# Tuning a nanobody against an archaeal DUF3303 protein

The target is a DUF3303 domain-containing protein from Archaea.

Target sequence: MDMTLAFLVFYKIRALSNQEKEDAKREWEDFKAKLPSDMRIIGEYEHAWGSDYNGVFILETDNMSSFLSWWPKFRDLTRWYVTETRTITCTKA

Starting nanobody, numbered sequentially along the chain: QVQLQESGGGLVQAGGSLRLSCAASGTIDSDAIMGWYRQAPGKERELVASIISNGVAEYADSVKGRFTISRDNAKNTVYLQMNSLKPEDTAVYYCAVVDLDVTATSEDYFYWGQGTQVTVSS

All structures and binding outcomes here are computed predictions, not measurements.

## D31K and T103R

Q: How do D31K and T103R alter the way the binder recognises the target?

A: Predicted recognition is about the same, so the starting nanobody remains the parent sequence. In CDR1, Asp31 only grazes the target, and lysine brings a like charge near target Arg86. In CDR3, Arg103 rests on target Glu84, which threonine merely brushes. These effects may cancel, or both may be small.

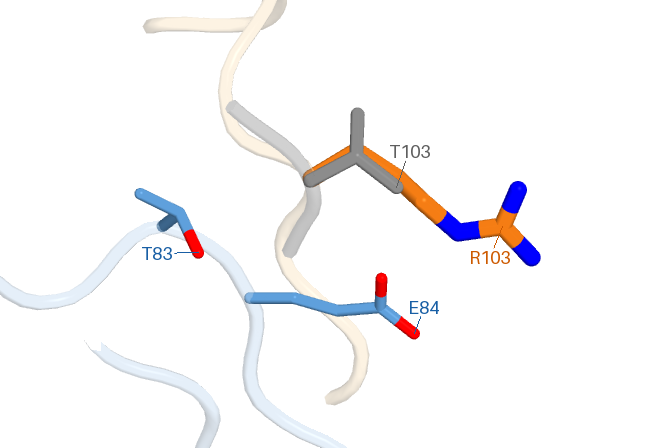
T103R beside target Thr83 and Glu84, with the old side chain gray, the new one orange and target residues blue. Dashes in these pictures mark polar contacts in a single prediction; some don't hold up in repeat predictions, and the text doesn't count them.

## D31S, A104E and Y109F

Q: Is the D31S, A104E, Y109F mutant a better binder than the parent sequence?

A: Yes, it is predicted to be better, and it becomes the parent sequence. Binder Phe109 gives up tyrosine's hydrogen bond to target Asp76 but adds Trp71 to its contacts with Pro72 and Arg75, a plausible setting for a nonpolar ring. Binder Glu104 keeps the backbone hydrogen bond to target Thr83 and now also leans on it, while binder Ser31 stays peripheral. No single mutation can take the credit.

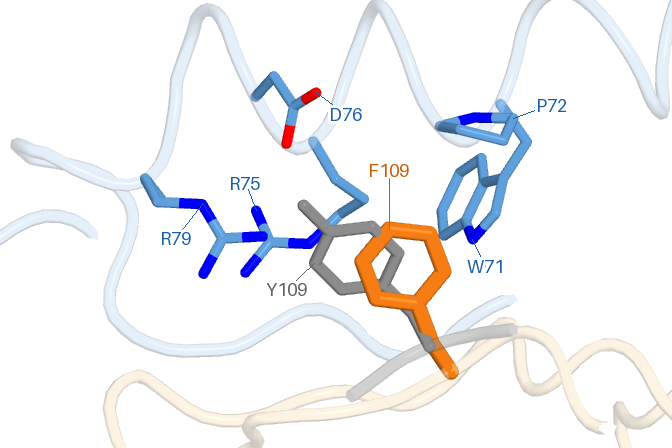
Y109F with target Trp71, Pro72, Arg75 and Asp76.

## V98I, D101E and F109W

Q: How would you characterise the outcome of V98I, D101E and F109W?

A: Predicted binding is severely impaired. In CDR3, Ile98 still meets target Leu68, Glu101 keeps aspartate's contacts with target Arg86 and Thr87, and Trp109 additionally reaches target Arg79. The contacts do not explain the loss.

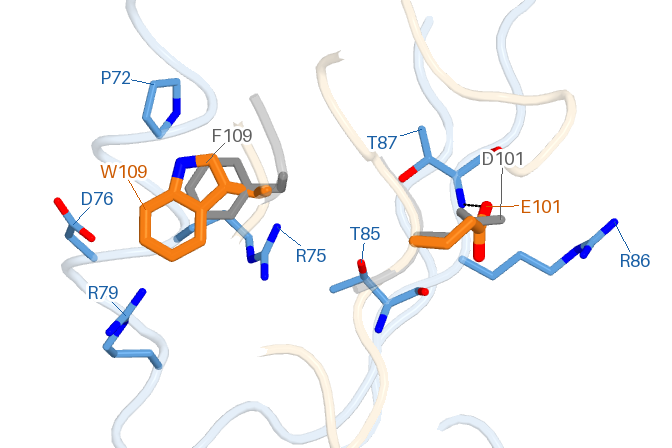
F109W and D101E with target Pro72, Arg75, Arg79, Arg86 and Thr87.

## A57L, E58L and E104L

Q: Would A57L, E58L and E104L be a step backward?

A: Yes, predicted binding worsens greatly, and the mutant cannot be placed reliably on the target. In the parent sequence's CDR2, Ala57 has no steady contact, while Glu58 hydrogen-bonds to the backbone of target Met64. A leucine side chain cannot make that bond, which may contribute, though the mutation beside target Thr83, E104L, could also matter.

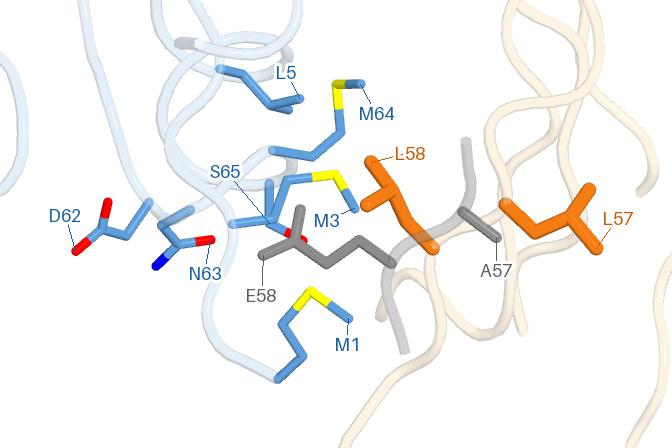
E58L and A57L near target Asp62, Asn63 and Met64.

## I52L, E58Q and E104L

Q: After I52L, E58Q and E104L, how well does the nanobody bind?

A: It is expected to bind less well than before. In CDR2, residue 52 shifts from target Thr89 to Met64, and Gln58 loses contact with target Asn63 but adds a hydrogen bond to the Asp62 backbone. Binder Leu104 retains glutamate's contacts with target Thr83. The cause cannot be assigned to one mutation.

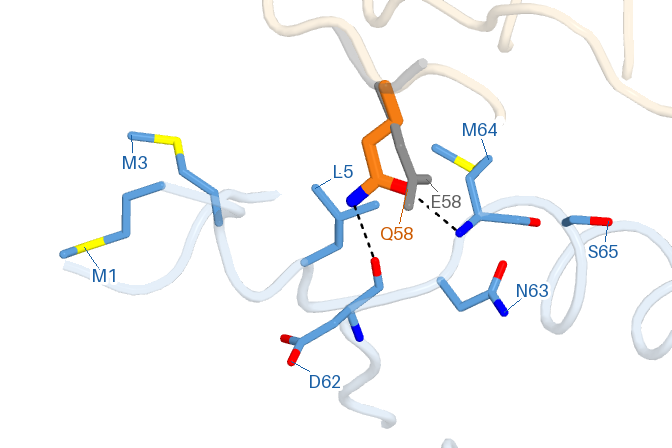
E58Q with target Asp62, Asn63 and Met64.

## S31T and I52L

Q: What do S31T and I52L do to recognition of the target?

A: Predicted recognition worsens sharply. Binder Thr31 only skims the surface, as serine does, and Leu52 touches target Met64 as well as Thr89. Elsewhere, binder Ile33 loses target Phe7 and Phe67, and binder Asp99 loses its backbone hydrogen bond to target Trp71. The altered shapes may nudge the binder off these aromatic residues.

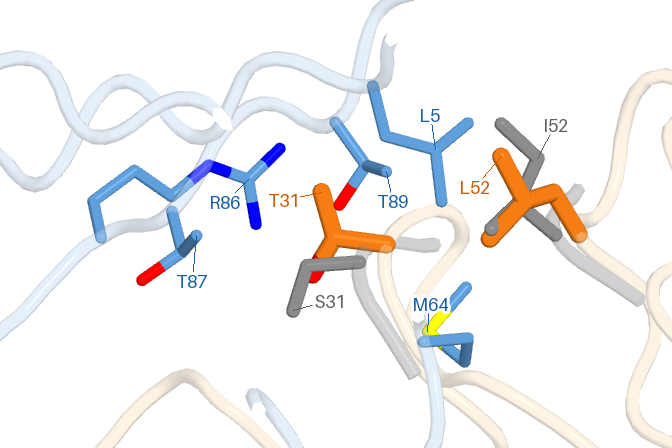
I52L and S31T with target Met64, Thr87 and Thr89.

## D101T

Q: Does D101T make a better binder than the parent sequence?

A: No, it is predicted to be far poorer. Asp101 in CDR3 lies against target Arg86 and hydrogen-bonds to the Thr87 backbone, whereas threonine hardly engages that strand. A carboxylate probably suits this spot because it accepts the bond while sitting beside a positive charge.

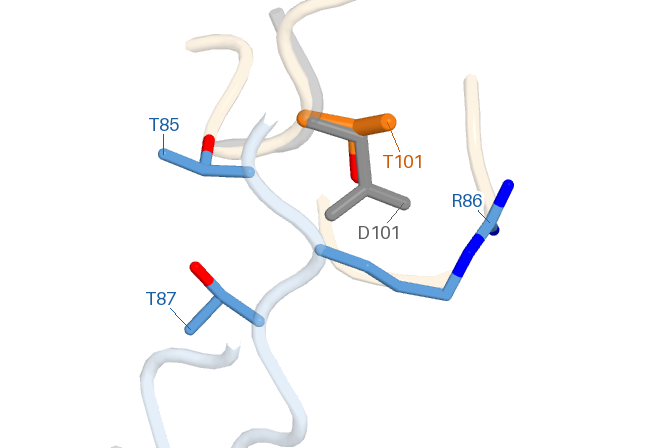
D101T beside target Thr85, Arg86 and Thr87.

## S31N and D101H

Q: What is the binding outcome of S31N and D101H?

A: Modelled binding is impaired. Binder Asn31 settles more firmly on target Thr87, and His101 trades aspartate's hydrogen bond to target Thr87 for one to Glu84. Binder Leu100 gains a backbone pairing with target Thr87, but both it and Ile33 lose target Phe7. The new polar contacts may not repay the lost hydrophobic packing.

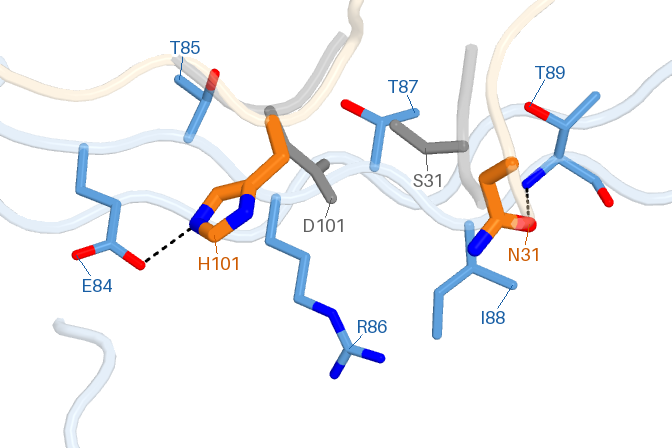
D101H and S31N with target Glu84, Arg86 and Thr87.

## L100Y, V102Q and F109I

Q: Would L100Y, V102Q and F109I set this binder back?

A: Yes, predicted binding is much worse, and no dependable complex emerges. In the parent sequence, Leu100 nestles among target Phe7, Phe67 and Trp71, while binder Val102 and Phe109 lie against target Arg75. Tyrosine may be too bulky and polar for leucine's place, but these CDR3 mutations cannot be separated.

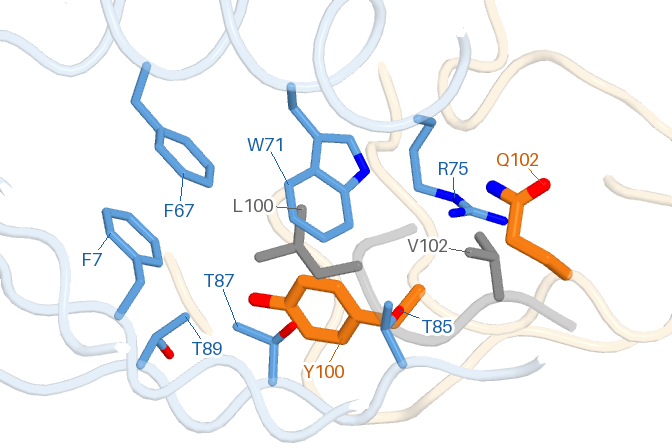
L100Y and V102Q laid onto the parent sequence's pose, with target Phe7, Phe67, Trp71 and Arg75.

## V56Y

Q: How well does the nanobody bind after V56Y?

A: It is predicted to bind about as well as before, so the parent sequence stays. Val56 in CDR2 touches only target Thr91. Tyrosine also reaches target Met3, Leu5 and Met64 and hydrogen-bonds to the Met3 backbone, while binder Ser50, Ile52 and Asn54 gain contacts too. A broader interface alone does not ensure a predicted gain.

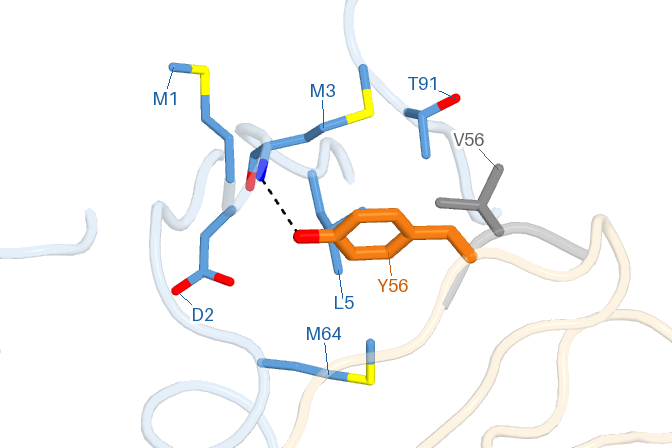
V56Y with target Met3, Leu5, Met64 and Thr91.

## I33W, E104Y and F110Y

Q: How do I33W, E104Y and F110Y affect recognition?

A: Computed recognition is far worse, leaving the binder's placement uncertain. Ile33 in CDR1 normally fits against target Phe7, Met64, Phe67 and Leu68, where tryptophan may be too large. The binder's new tyrosines, at positions facing target Thr83 and Pro72, could also contribute.

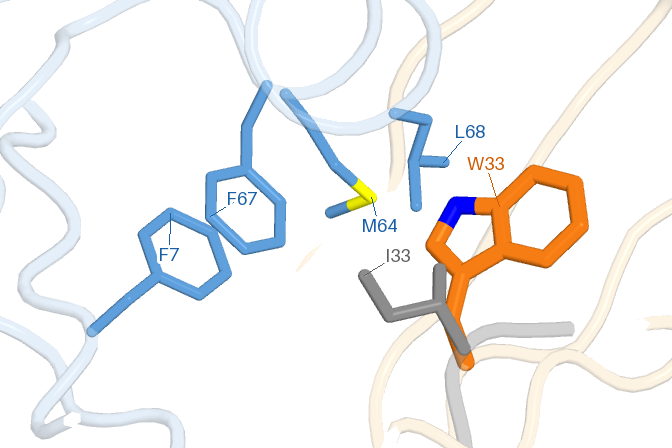
I33W with target Phe7, Met64, Phe67 and Leu68.

## D101G

Q: Is the D101G mutant a better binder than the parent sequence?

A: No, it is predicted to be much poorer, with no trustworthy bound arrangement. Glycine removes the side chain that meets target Arg86 and bonds to the Thr87 backbone, and it may also loosen CDR3. Together with D101T, this suggests that the aspartate anchors the loop.

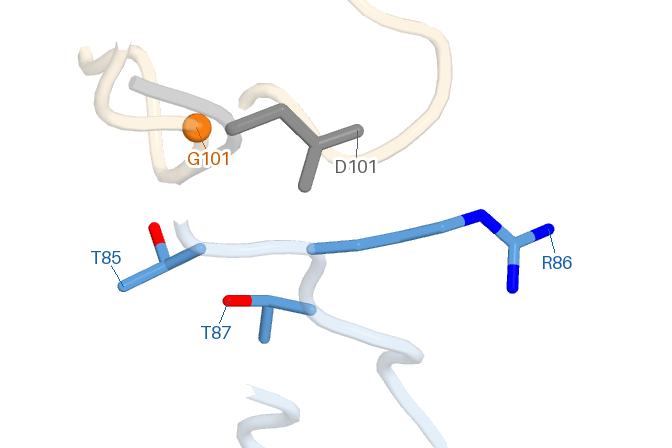
D101G beside target Thr85, Arg86 and Thr87.

## I33D

Q: How would you describe binding with I33D?

A: Predicted binding is badly impaired, and no convincing complex forms in the model. Binder Ile33 faces the hydrophobic target residues Phe7, Met64, Phe67 and Leu68. Aspartate would probably have to shed its water there without a partner for its charge.

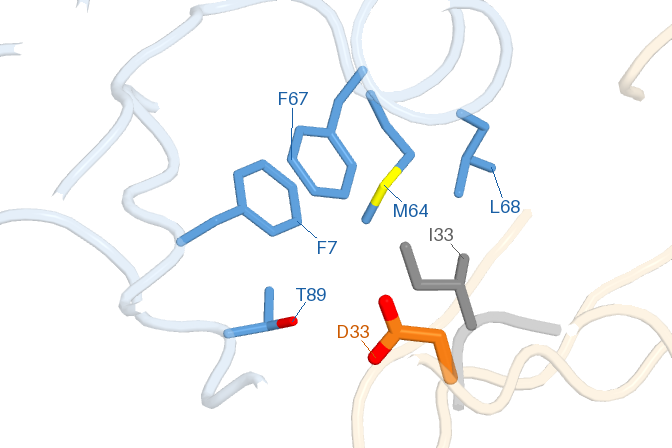
I33D with target Phe7, Met64, Phe67 and Leu68.

## V56Y and E58Q

Q: Would V56Y with E58Q be a step backward?

A: No, it is a predicted step forward, and both mutations enter the parent sequence. Binder Tyr56 again extends from target Thr91 across Met3, Leu5 and Met64. Binder Gln58 keeps the hydrogen bond to the target's Met64 backbone, adds one to the Asp62 backbone, and touches Asp2 instead of Asn63.

Unlike glutamate, glutamine can donate a hydrogen bond and brings no negative charge toward those aspartates. Since V56Y alone changes little, E58Q appears to tip the balance. Its benefit may depend on context, because it also occurs in the poorer mutant with I52L and E104L.

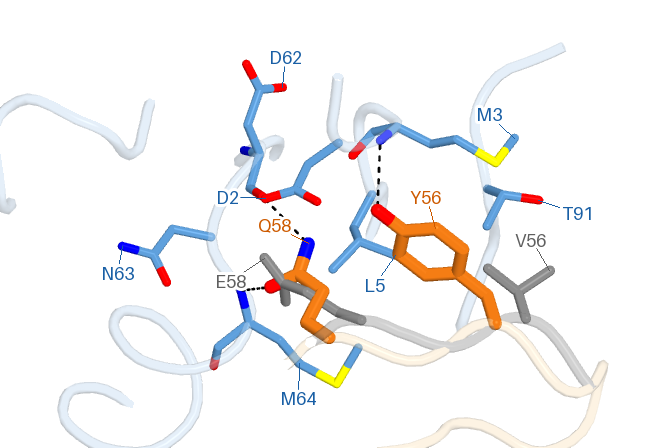
E58Q and V56Y with target Asp2, Met3, Leu5, Asp62 and Met64.

## V98L

Q: After V98L, how well does the nanobody bind?

A: It is expected to bind about as well as before, so valine stays. Leu98 in CDR3 keeps valine's contact with target Leu68 and also reaches Trp71, but the extra packing appears to add little.

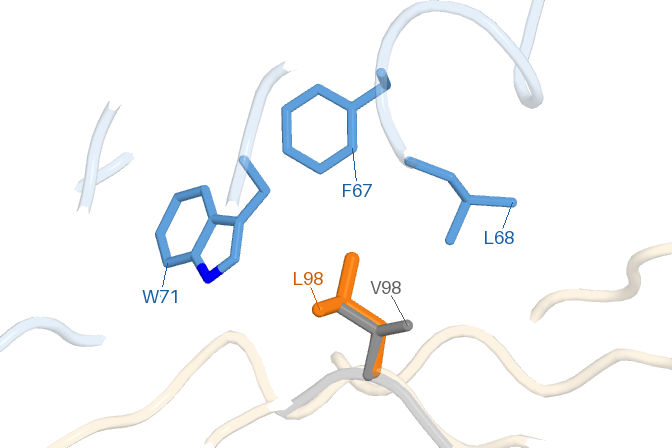
V98L with target Phe67, Leu68 and Trp71.

## Q58Y and L100I

Q: How do Q58Y and L100I change recognition of the target?

A: Predicted recognition falls steeply. Binder Tyr58 replaces glutamine's hydrogen bonds to the target backbone with one to Asn63. Binder Ile100 loses target Phe7 and the backbone hydrogen bonds to Thr85 and Thr87, while binder Ile33 slips off target Phe7 and Phe67. Isoleucine branches closer to the backbone than leucine and may fit poorly, though either mutation could be responsible.

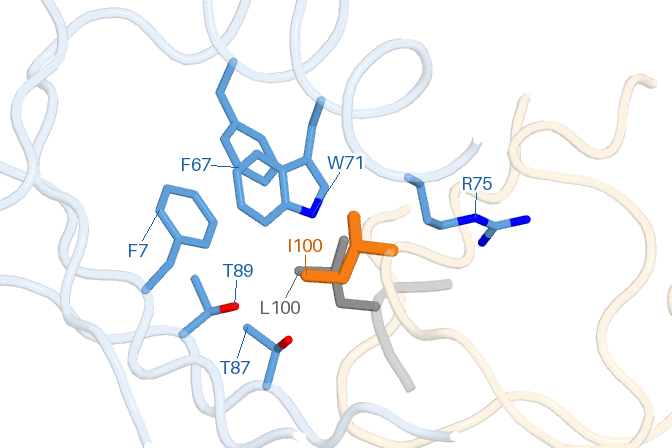
L100I with target Phe7, Phe67, Trp71 and Thr87.

## S31T and Y56F

Q: Do S31T and Y56F give a better binder than the parent sequence?

A: No, the prediction is a poorer one. Lacking the hydroxyl, binder Phe56 loses the hydrogen bond to target Met3, and it also leaves Met64. Binder Thr31 only grazes target Thr87, where serine now rests. Binder Ile33 loses hydrophobic contacts, as in the other S31T mutant, so the hydroxyl may not be the whole explanation.

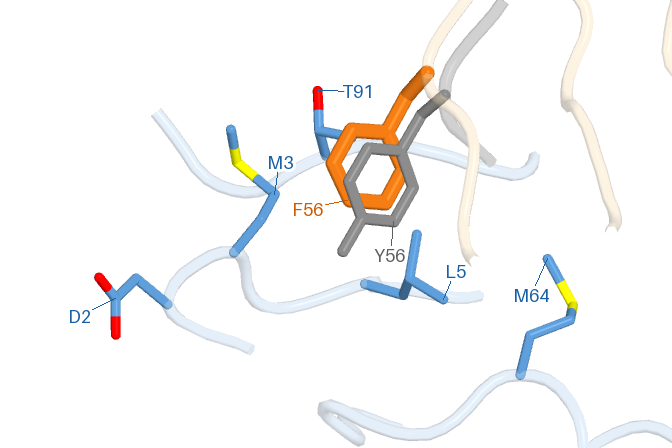
Y56F with target Met3, Leu5, Met64 and Thr91.

## S31E, L100V and V102G

Q: What outcome follows from S31E, L100V and V102G?

A: Computed binding is impaired. Binder Glu31 moves from target Thr87 to Ile88 and Thr89, and binder Asp29 gains a salt bridge with target Arg86. However, Val100 in CDR3 no longer reaches target Phe7, and Gly102 loses target Arg75 while keeping its backbone bonds to Thr85. The smaller side chains may leave the interface underfilled.

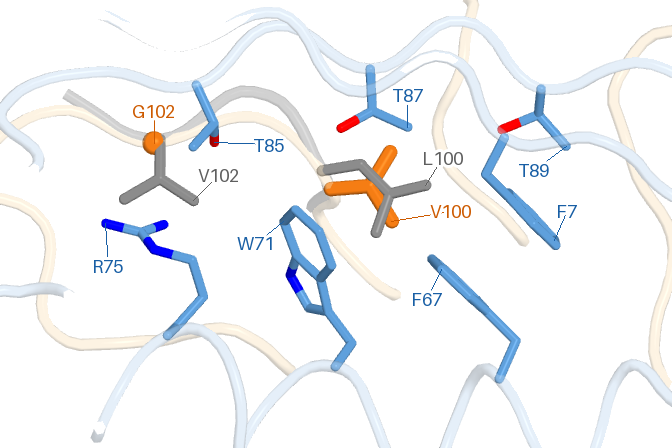
L100V and V102G with target Phe7, Trp71, Arg75 and Thr85.

## V102L

Q: Would V102L be a setback for this binder?

A: No, predicted binding improves, and the mutation is kept. Leu102 in CDR3 preserves valine's backbone hydrogen bonds to target Thr85 and extends its packing from Arg75 to Trp71 and Thr85. The backbones of binder Thr103 and Ser106 gain hydrogen bonds to target Arg75, although Thr103 leaves target Glu84. The longer side chain probably fills space between the target's helix and strand.

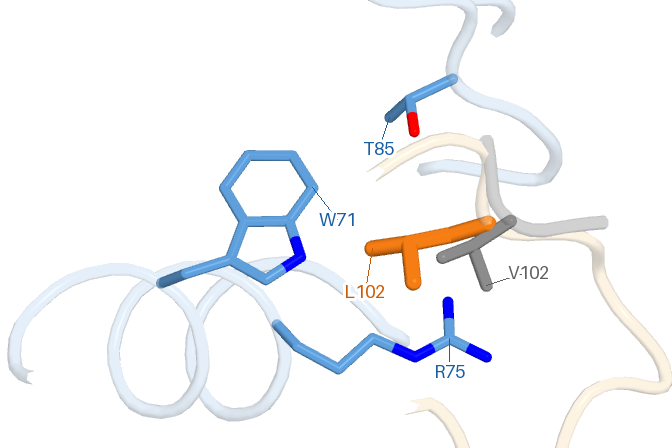
V102L with target Trp71, Arg75 and Thr85.

## What this target wants from a binder

The best design carries D31S, V56Y, E58Q, V102L, A104E and Y109F. It is predicted to bind far better than the starting nanobody, with a confidently modelled interface.

Final sequence: QVQLQESGGGLVQAGGSLRLSCAASGTIDSSAIMGWYRQAPGKERELVASIISNGYAQYADSVKGRFTISRDNAKNTVYLQMNSLKPEDTAVYYCAVVDLDLTETSEDFFYWGQGTQVTVSS

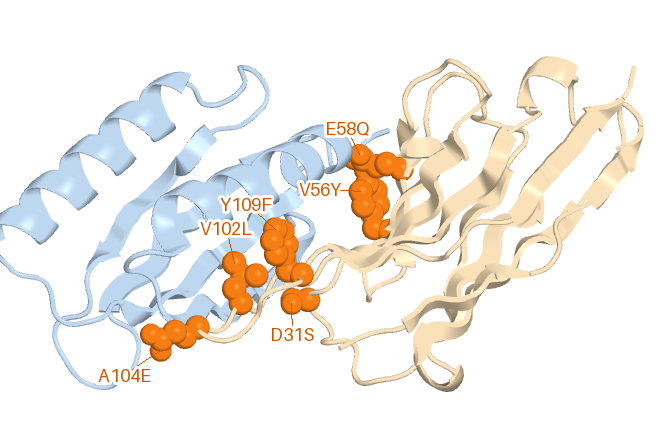
The whole final complex, with the target pale blue, the binder pale orange and side chains that differ from the start as orange spheres.

The predictions favor a hydrophobic center, with binder Ile33 and Leu100 together covering target Phe7, Met64, Phe67, Leu68 and Trp71. Every mutant seen to lose contact with target Phe7 fares worse. Along the target strand from Thr83 to Thr87, they favor backbone hydrogen bonds from CDR3, aspartate at binder position 101 and leucine at 102. Binder Phe109 and Phe110 supply nonpolar rings beside target Pro72, though neither is tested alone.

In CDR2, the predictions favor Tyr56 paired with Gln58, an aromatic ring and a neutral amide whose side chains both hydrogen-bond to the target backbone. Binder position 98 accepts valine or leucine.

The clearest things to avoid in the binder are a negative charge at 33 and the loss of Asp101. Evidence from combined mutations also argues, less firmly, against extra bulk at 33, replacing Leu100, and S31T, I52L or E104L. Overall, the predictions favor adding contacts only where the central packing and the strand hydrogen bonds stay intact.